# Fitting an antibody to the charged helices of tubulin-specific chaperone A

How do you grip a surface crowded with charges that water already solvates well? That was the problem posed by this helical site on tubulin-specific chaperone A from Rhabditomorpha, where lysines and glutamates surrounded scattered nonpolar residues. Every structure and outcome here came from computed models of the complex, not from measurement.

Here was the target: MDPAALKQVKIQTSVVKRIMKEHACYTKEVEKELQKIEKMKSEARNEDDEYAIKKAEQVLQETRLMISDTARRCVRATEELRKLIKDCSLEECQELTEAKAQVEAASAALSS

And here was the starting antibody Fv: VH: EVQLVESGGGLVQPGGSLRLSCAASGYTFSDYWIHWVRQAPGKGLEWIGGIDPEFGITIFSPKFKGRFTISADTSKNTAYLQMNSLRAEDTAVYYCARLQVLPGFDYWGQGTLVTVSS VL: DIQMTQSPSSLSASVGDRVTITCRASSSIGLKYLHWYQQKPGKAPKLLIYSAILLQSGVPSRFSGSRSGTDFTLTISSLQPEDFATYYCQQSYNGITFGQGTKVEIK

Numbering ran sequentially along each chain. Antibody residues are marked VH or VL; unmarked residues are the target's.

Initially, VH met the basic stretch of Lys17, Arg18 and Lys21, while VL covered Val59 and neighbouring glutamates. Each variant was compared with the best design so far, the parent sequence.

## VH S30P and VL G30L

Together, VH S30P and VL G30L outperformed the start in silico and were carried forward. The CDR-H1 proline kept serine's backbone hydrogen bond to Lys21. In CDR-L1, leucine rested against Glu62, which glycine had only grazed. That added packing may have helped, though neither replacement was tested alone.

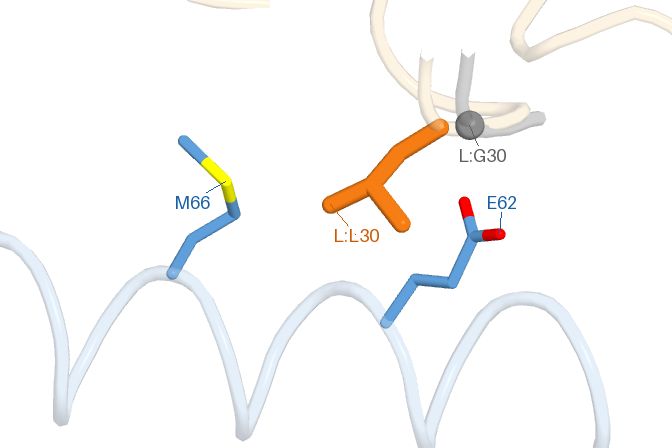
VL G30L beside Glu62 and Met66, with the old residue gray, the new orange and target residues blue. In every panel, a dashed line is a polar contact in that particular model; the text counts only contacts that most of the models share.

## VH Q100F and VL K32L

VH Q100F with VL K32L roughly matched the parent sequence, which stayed. The CDR-H3 phenylalanine packed against Cys25 and Lys28, where glutamine had merely brushed Cys25. Leucine lay against Glu62 and Met66 but surrendered lysine's salt bridge to Glu33 and hydrogen bond to Thr63. Perhaps gains and losses cancelled.

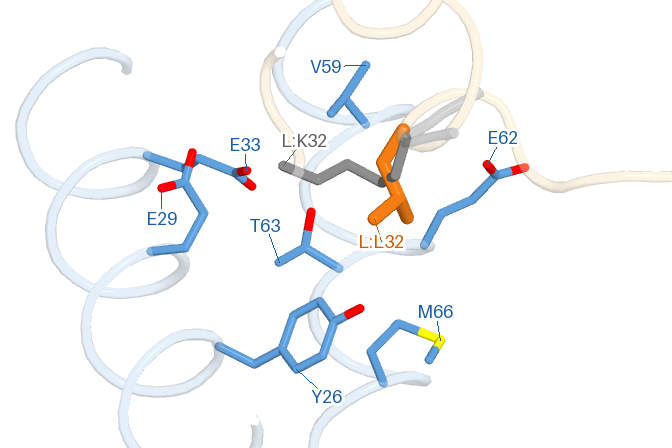
VL K32L among Glu33, Glu62, Thr63 and Met66.

## VH F55S and VL K32R

The variant carrying VH F55S and VL K32R underperformed in silico. It could not be placed reliably, leaving its contacts unknown. Serine removed a CDR-H2 ring that had covered Lys17 and Lys21, while arginine kept lysine's charge in a bulkier form.

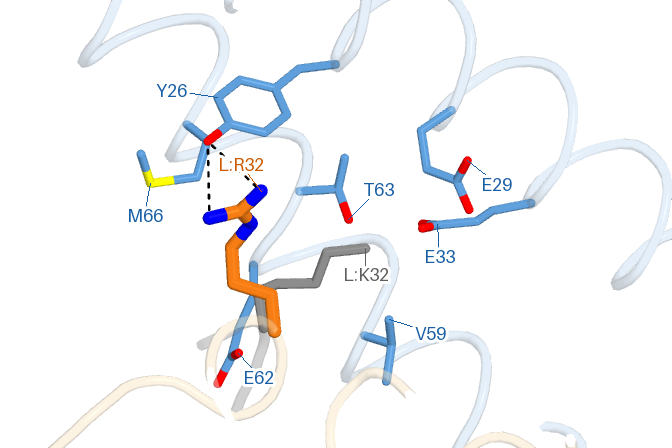
VL K32R near Glu29, Glu33 and Thr63.

## VH D52W and VL L54F

With VH D52W and VL L54F, the design outperformed by a wide margin in silico and became the parent sequence. Tryptophan traded aspartate's Lys21 salt bridge for packing across Arg18, Lys21 and Glu22, while VH Asp31 picked up a bridge to Lys21. Long charged side chains have hydrocarbon stems that can support a ring.

In CDR-L2, phenylalanine kept leucine's Val59 contact and added Glu33, Lys36, Ile37 and Ala56. Either ring, or both, could have driven the gain.

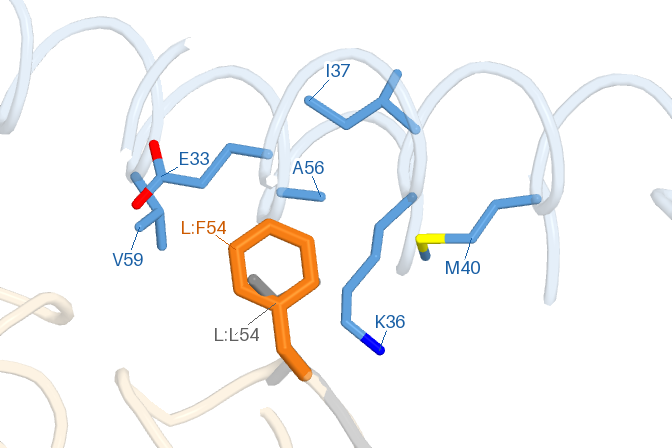
VL L54F near Lys36, Ile37 and Val59, with the old binder superimposed on the new pose.

## VL K32N and VL L55M

Pairing VL K32N with VL L55M underperformed in silico. The antibody docked differently: asparagine touched Tyr26 and Met66 and hydrogen-bonded to Asp69, but lysine's bridges to Glu29 and Glu33 were gone. Methionine lost leucine's backbone bond to Lys36. Those polar links may have helped orient VL.

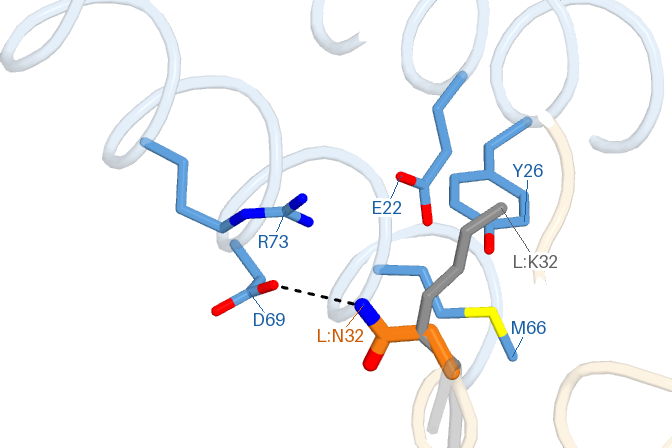
VL K32N near Tyr26, Met66 and Asp69, with the old binder superimposed on the new pose.

## VH W52N and VH F55W

VH W52N plus VH F55W underperformed severely in silico, and no dependable pose emerged. The original rings had together spanned Lys17, Arg18, Lys21 and Glu22. Removing one while enlarging the other plausibly spoiled that fit.

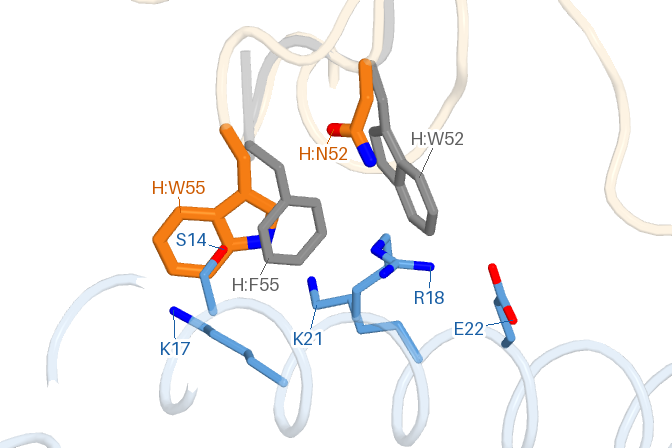
VH W52N and F55W overlaid on the earlier pose, beside Lys17, Arg18 and Lys21.

## VL Y50K and VL F54Y

In silico, VL Y50K with VL F54Y greatly underperformed. The framework tyrosine had leaned on Lys36, and the phenylalanine had reached from Glu33 to Val59. In the shifted pose, neither replacement held a lasting contact. Repulsion from Lys36, or the cost of burying a hydroxyl, might explain it.

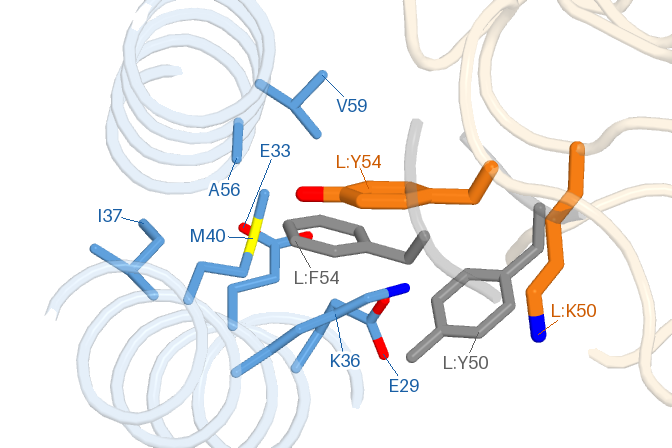
VL Y50K and F54Y around Glu33, Lys36 and Val59.

## VL Y33G and VL Y93S

VL Y33G and VL Y93S outperformed the parent sequence in silico, and both were kept. Glycine gave up tyrosine's contact with Met66, while VL position 93, in CDR-L3, made no stable contact either way. VL Lys32 gained Val59, but CDR-L2 lost some packing. These contacts did not explain the improvement.

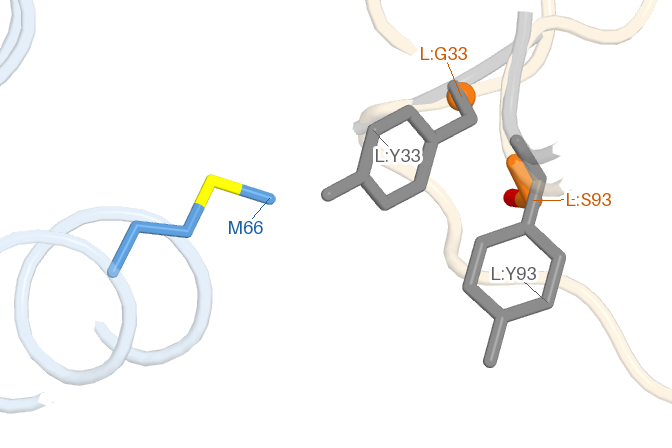
VL Y33G and Y93S with the target's Met66.

## VL I53L and VL F54N

Combining VL I53L and VL F54N underperformed heavily in silico, with no trustworthy placement. Isoleucine had contacted Lys55 and Ala56, and phenylalanine had covered Ala56 and Val59, among others. Small, polar asparagine probably suited that nonpolar patch poorly.

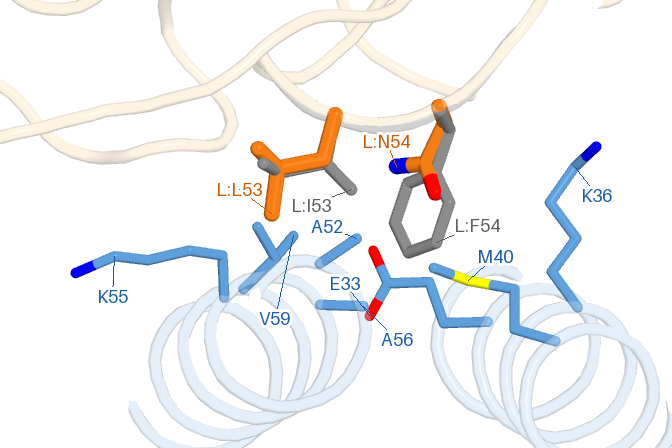
VL I53L and F54N overlaid on the earlier pose, near Lys55, Ala56 and Val59.

## VH F55H and VL F54Y

VH F55H alongside VL F54Y underperformed sharply in silico. Histidine left phenylalanine's partners for Lys10, Ile11 and Ser14, and tyrosine moved to Tyr26, Thr63 and Met66. Each found a hydrogen bond, apparently too little to repay the former packing and the lost bridge from VH Glu54 to Lys21.

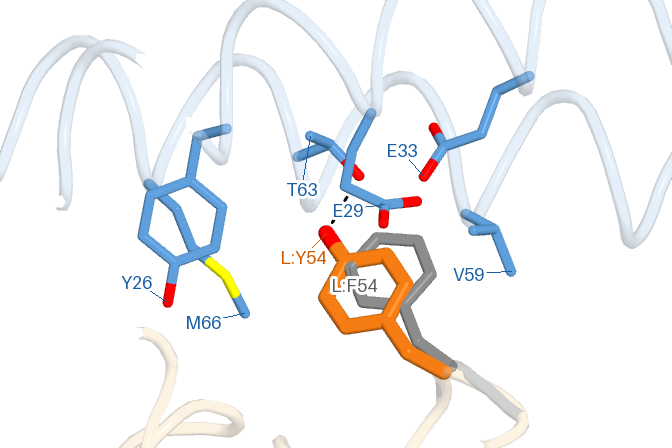
VL F54Y near Tyr26, Thr63 and Met66, with the old binder superimposed on the new pose.

## VH I57L and VL L31H

The VH I57L, VL L31H variant underperformed by far in silico. It sat differently, with leucine missing isoleucine's Arg18 contact. Histidine hydrogen-bonded to Glu62 but lacked the packing of VL Leu31 against Gln58 and Val59, suggesting that nonpolar shape mattered at one or both positions.

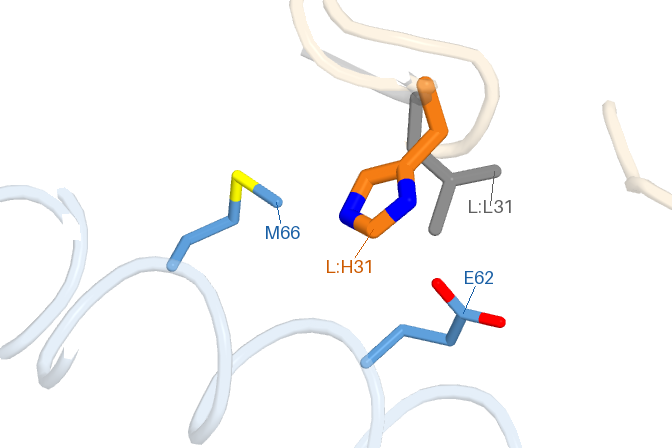
VL L31H beside Glu62 and Met66, with the old binder superimposed on the new pose.

## VH W52D and VH F55W

VH W52D with VH F55W strongly underperformed in silico. The new tryptophan retained phenylalanine's partners, but aspartate only skimmed Arg18 and Lys21, and VH Asp31 lost its salt bridge. That pointed toward the loss of VH Trp52 as the cause, without isolating it.

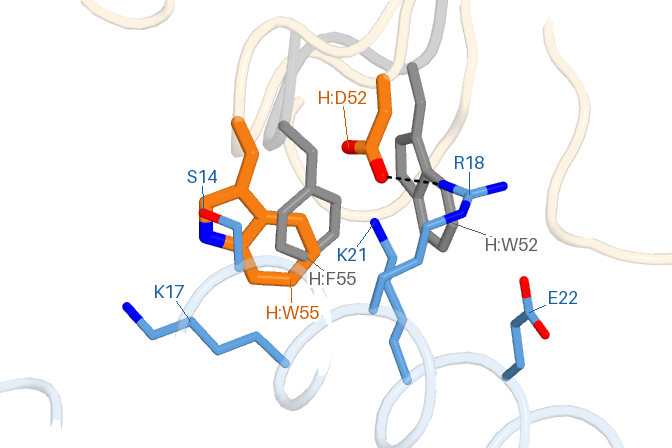
VH W52D and F55W against Lys17, Arg18, Lys21 and Glu22.

## VL L30G and VL K32L

With VL L30G and VL K32L, the variant greatly underperformed in silico, and its pose was uncertain. It removed a leucine that had rested on Glu62 and the charge that had paired with Glu29 and Glu33. VL K32L had been tolerated earlier, so its cost may have depended on context.

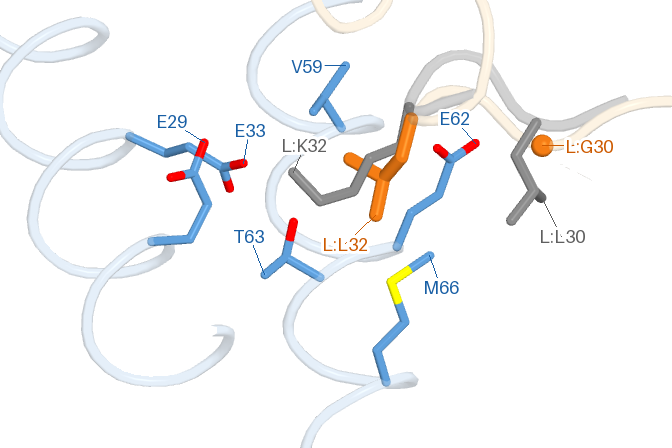
VL L30G and K32L overlaid on the earlier pose, near Glu29, Glu33 and Glu62.

## VH D31E and VH F55L

VH D31E and VH F55L underperformed by a large margin in silico. Glutamate kept the charge yet lost aspartate's bridge to Lys21. Leucine reached only Arg18, where phenylalanine had also covered Lys17 and Lys21. Geometry seemed to matter beyond chemical class.

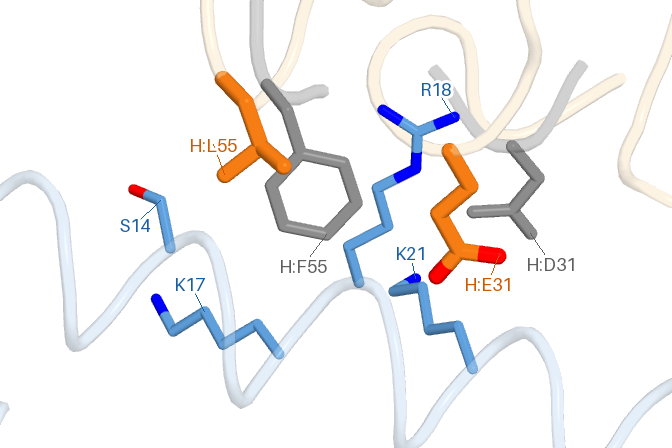
VH D31E and F55L beside Lys17, Arg18 and Lys21.

## VH E54K and VH F55Y

In silico, VH E54K plus VH F55Y underperformed severely, yielding no credible pose. Glutamate had paired with Lys21, so reversing its charge probably brought repulsion, though tyrosine's added hydroxyl could have contributed.

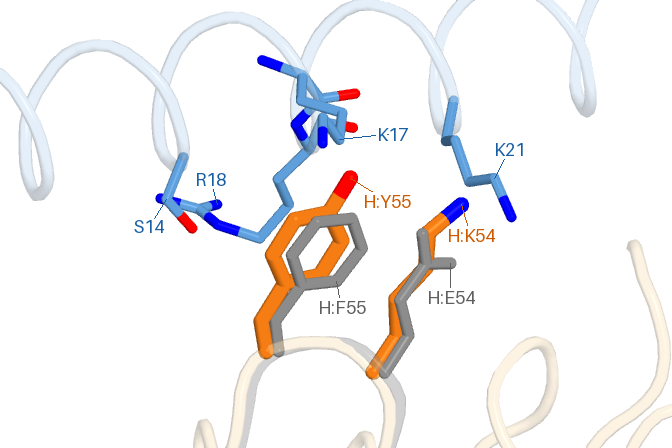
VH E54K and F55Y overlaid on the earlier pose, near Lys17, Arg18 and Lys21.

## VL I53Y and VL F54L

VL I53Y with VL F54L came out about level with the parent sequence and was not adopted. Tyrosine kept isoleucine's Lys55 contact and exchanged Ala56 for Val59. Leucine reached the same residues as phenylalanine, suggesting that a ring was not essential there.

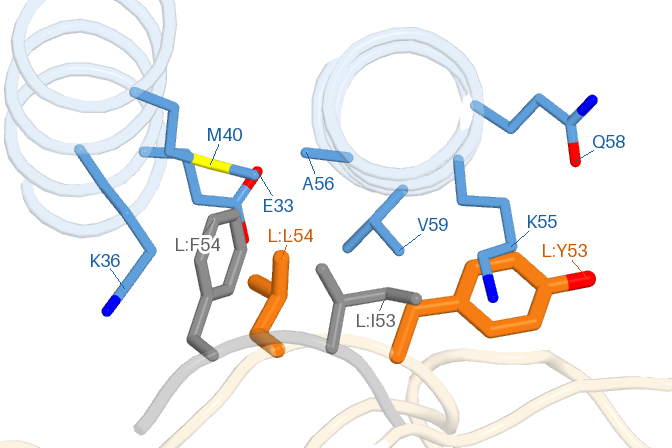
VL I53Y and F54L among Lys36, Lys55, Ala56 and Val59.

## What the predictions favored

The best design combined VH S30P and D52W with VL G30L, Y33G, L54F and Y93S. It far outperformed the start in silico, with a confidently modelled interface.

Its sequence was: VH: EVQLVESGGGLVQPGGSLRLSCAASGYTFPDYWIHWVRQAPGKGLEWIGGIWPEFGITIFSPKFKGRFTISADTSKNTAYLQMNSLRAEDTAVYYCARLQVLPGFDYWGQGTLVTVSS VL: DIQMTQSPSSLSASVGDRVTITCRASSSILLKGLHWYQQKPGKAPKLLIYSAIFLQSGVPSRFSGSRSGTDFTLTISSLQPEDFATYYCQQSSNGITFGQGTKVEIK

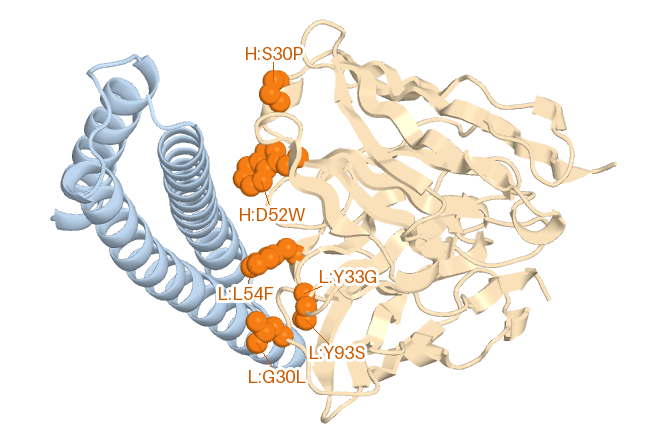
The final complex, with the target pale blue, the binder pale orange and side chains changed from the start as orange spheres.

So what did this target want? Over Lys17, Arg18 and Lys21, the predictions favored the rings of VH Trp52 and VH Phe55, supported by VH Ile57, with the acids VH Asp31 and VH Glu54 pairing with Lys21. Nonpolar VH Val101 and VH Leu102 covered Tyr26 but were never varied.

From VL, they favored leucines at positions 30 and 31 near Glu62, lysine at 32 for Glu29 and Glu33, and phenylalanine or possibly leucine at 54 against Ala56 and Val59.

Because replacements came in pairs, these preferences remained inferences. On that evidence, the things to avoid were polar groups at VL 54, small polar residues at VH 52, a positive charge at VH 54, and departures from phenylalanine at VH 55.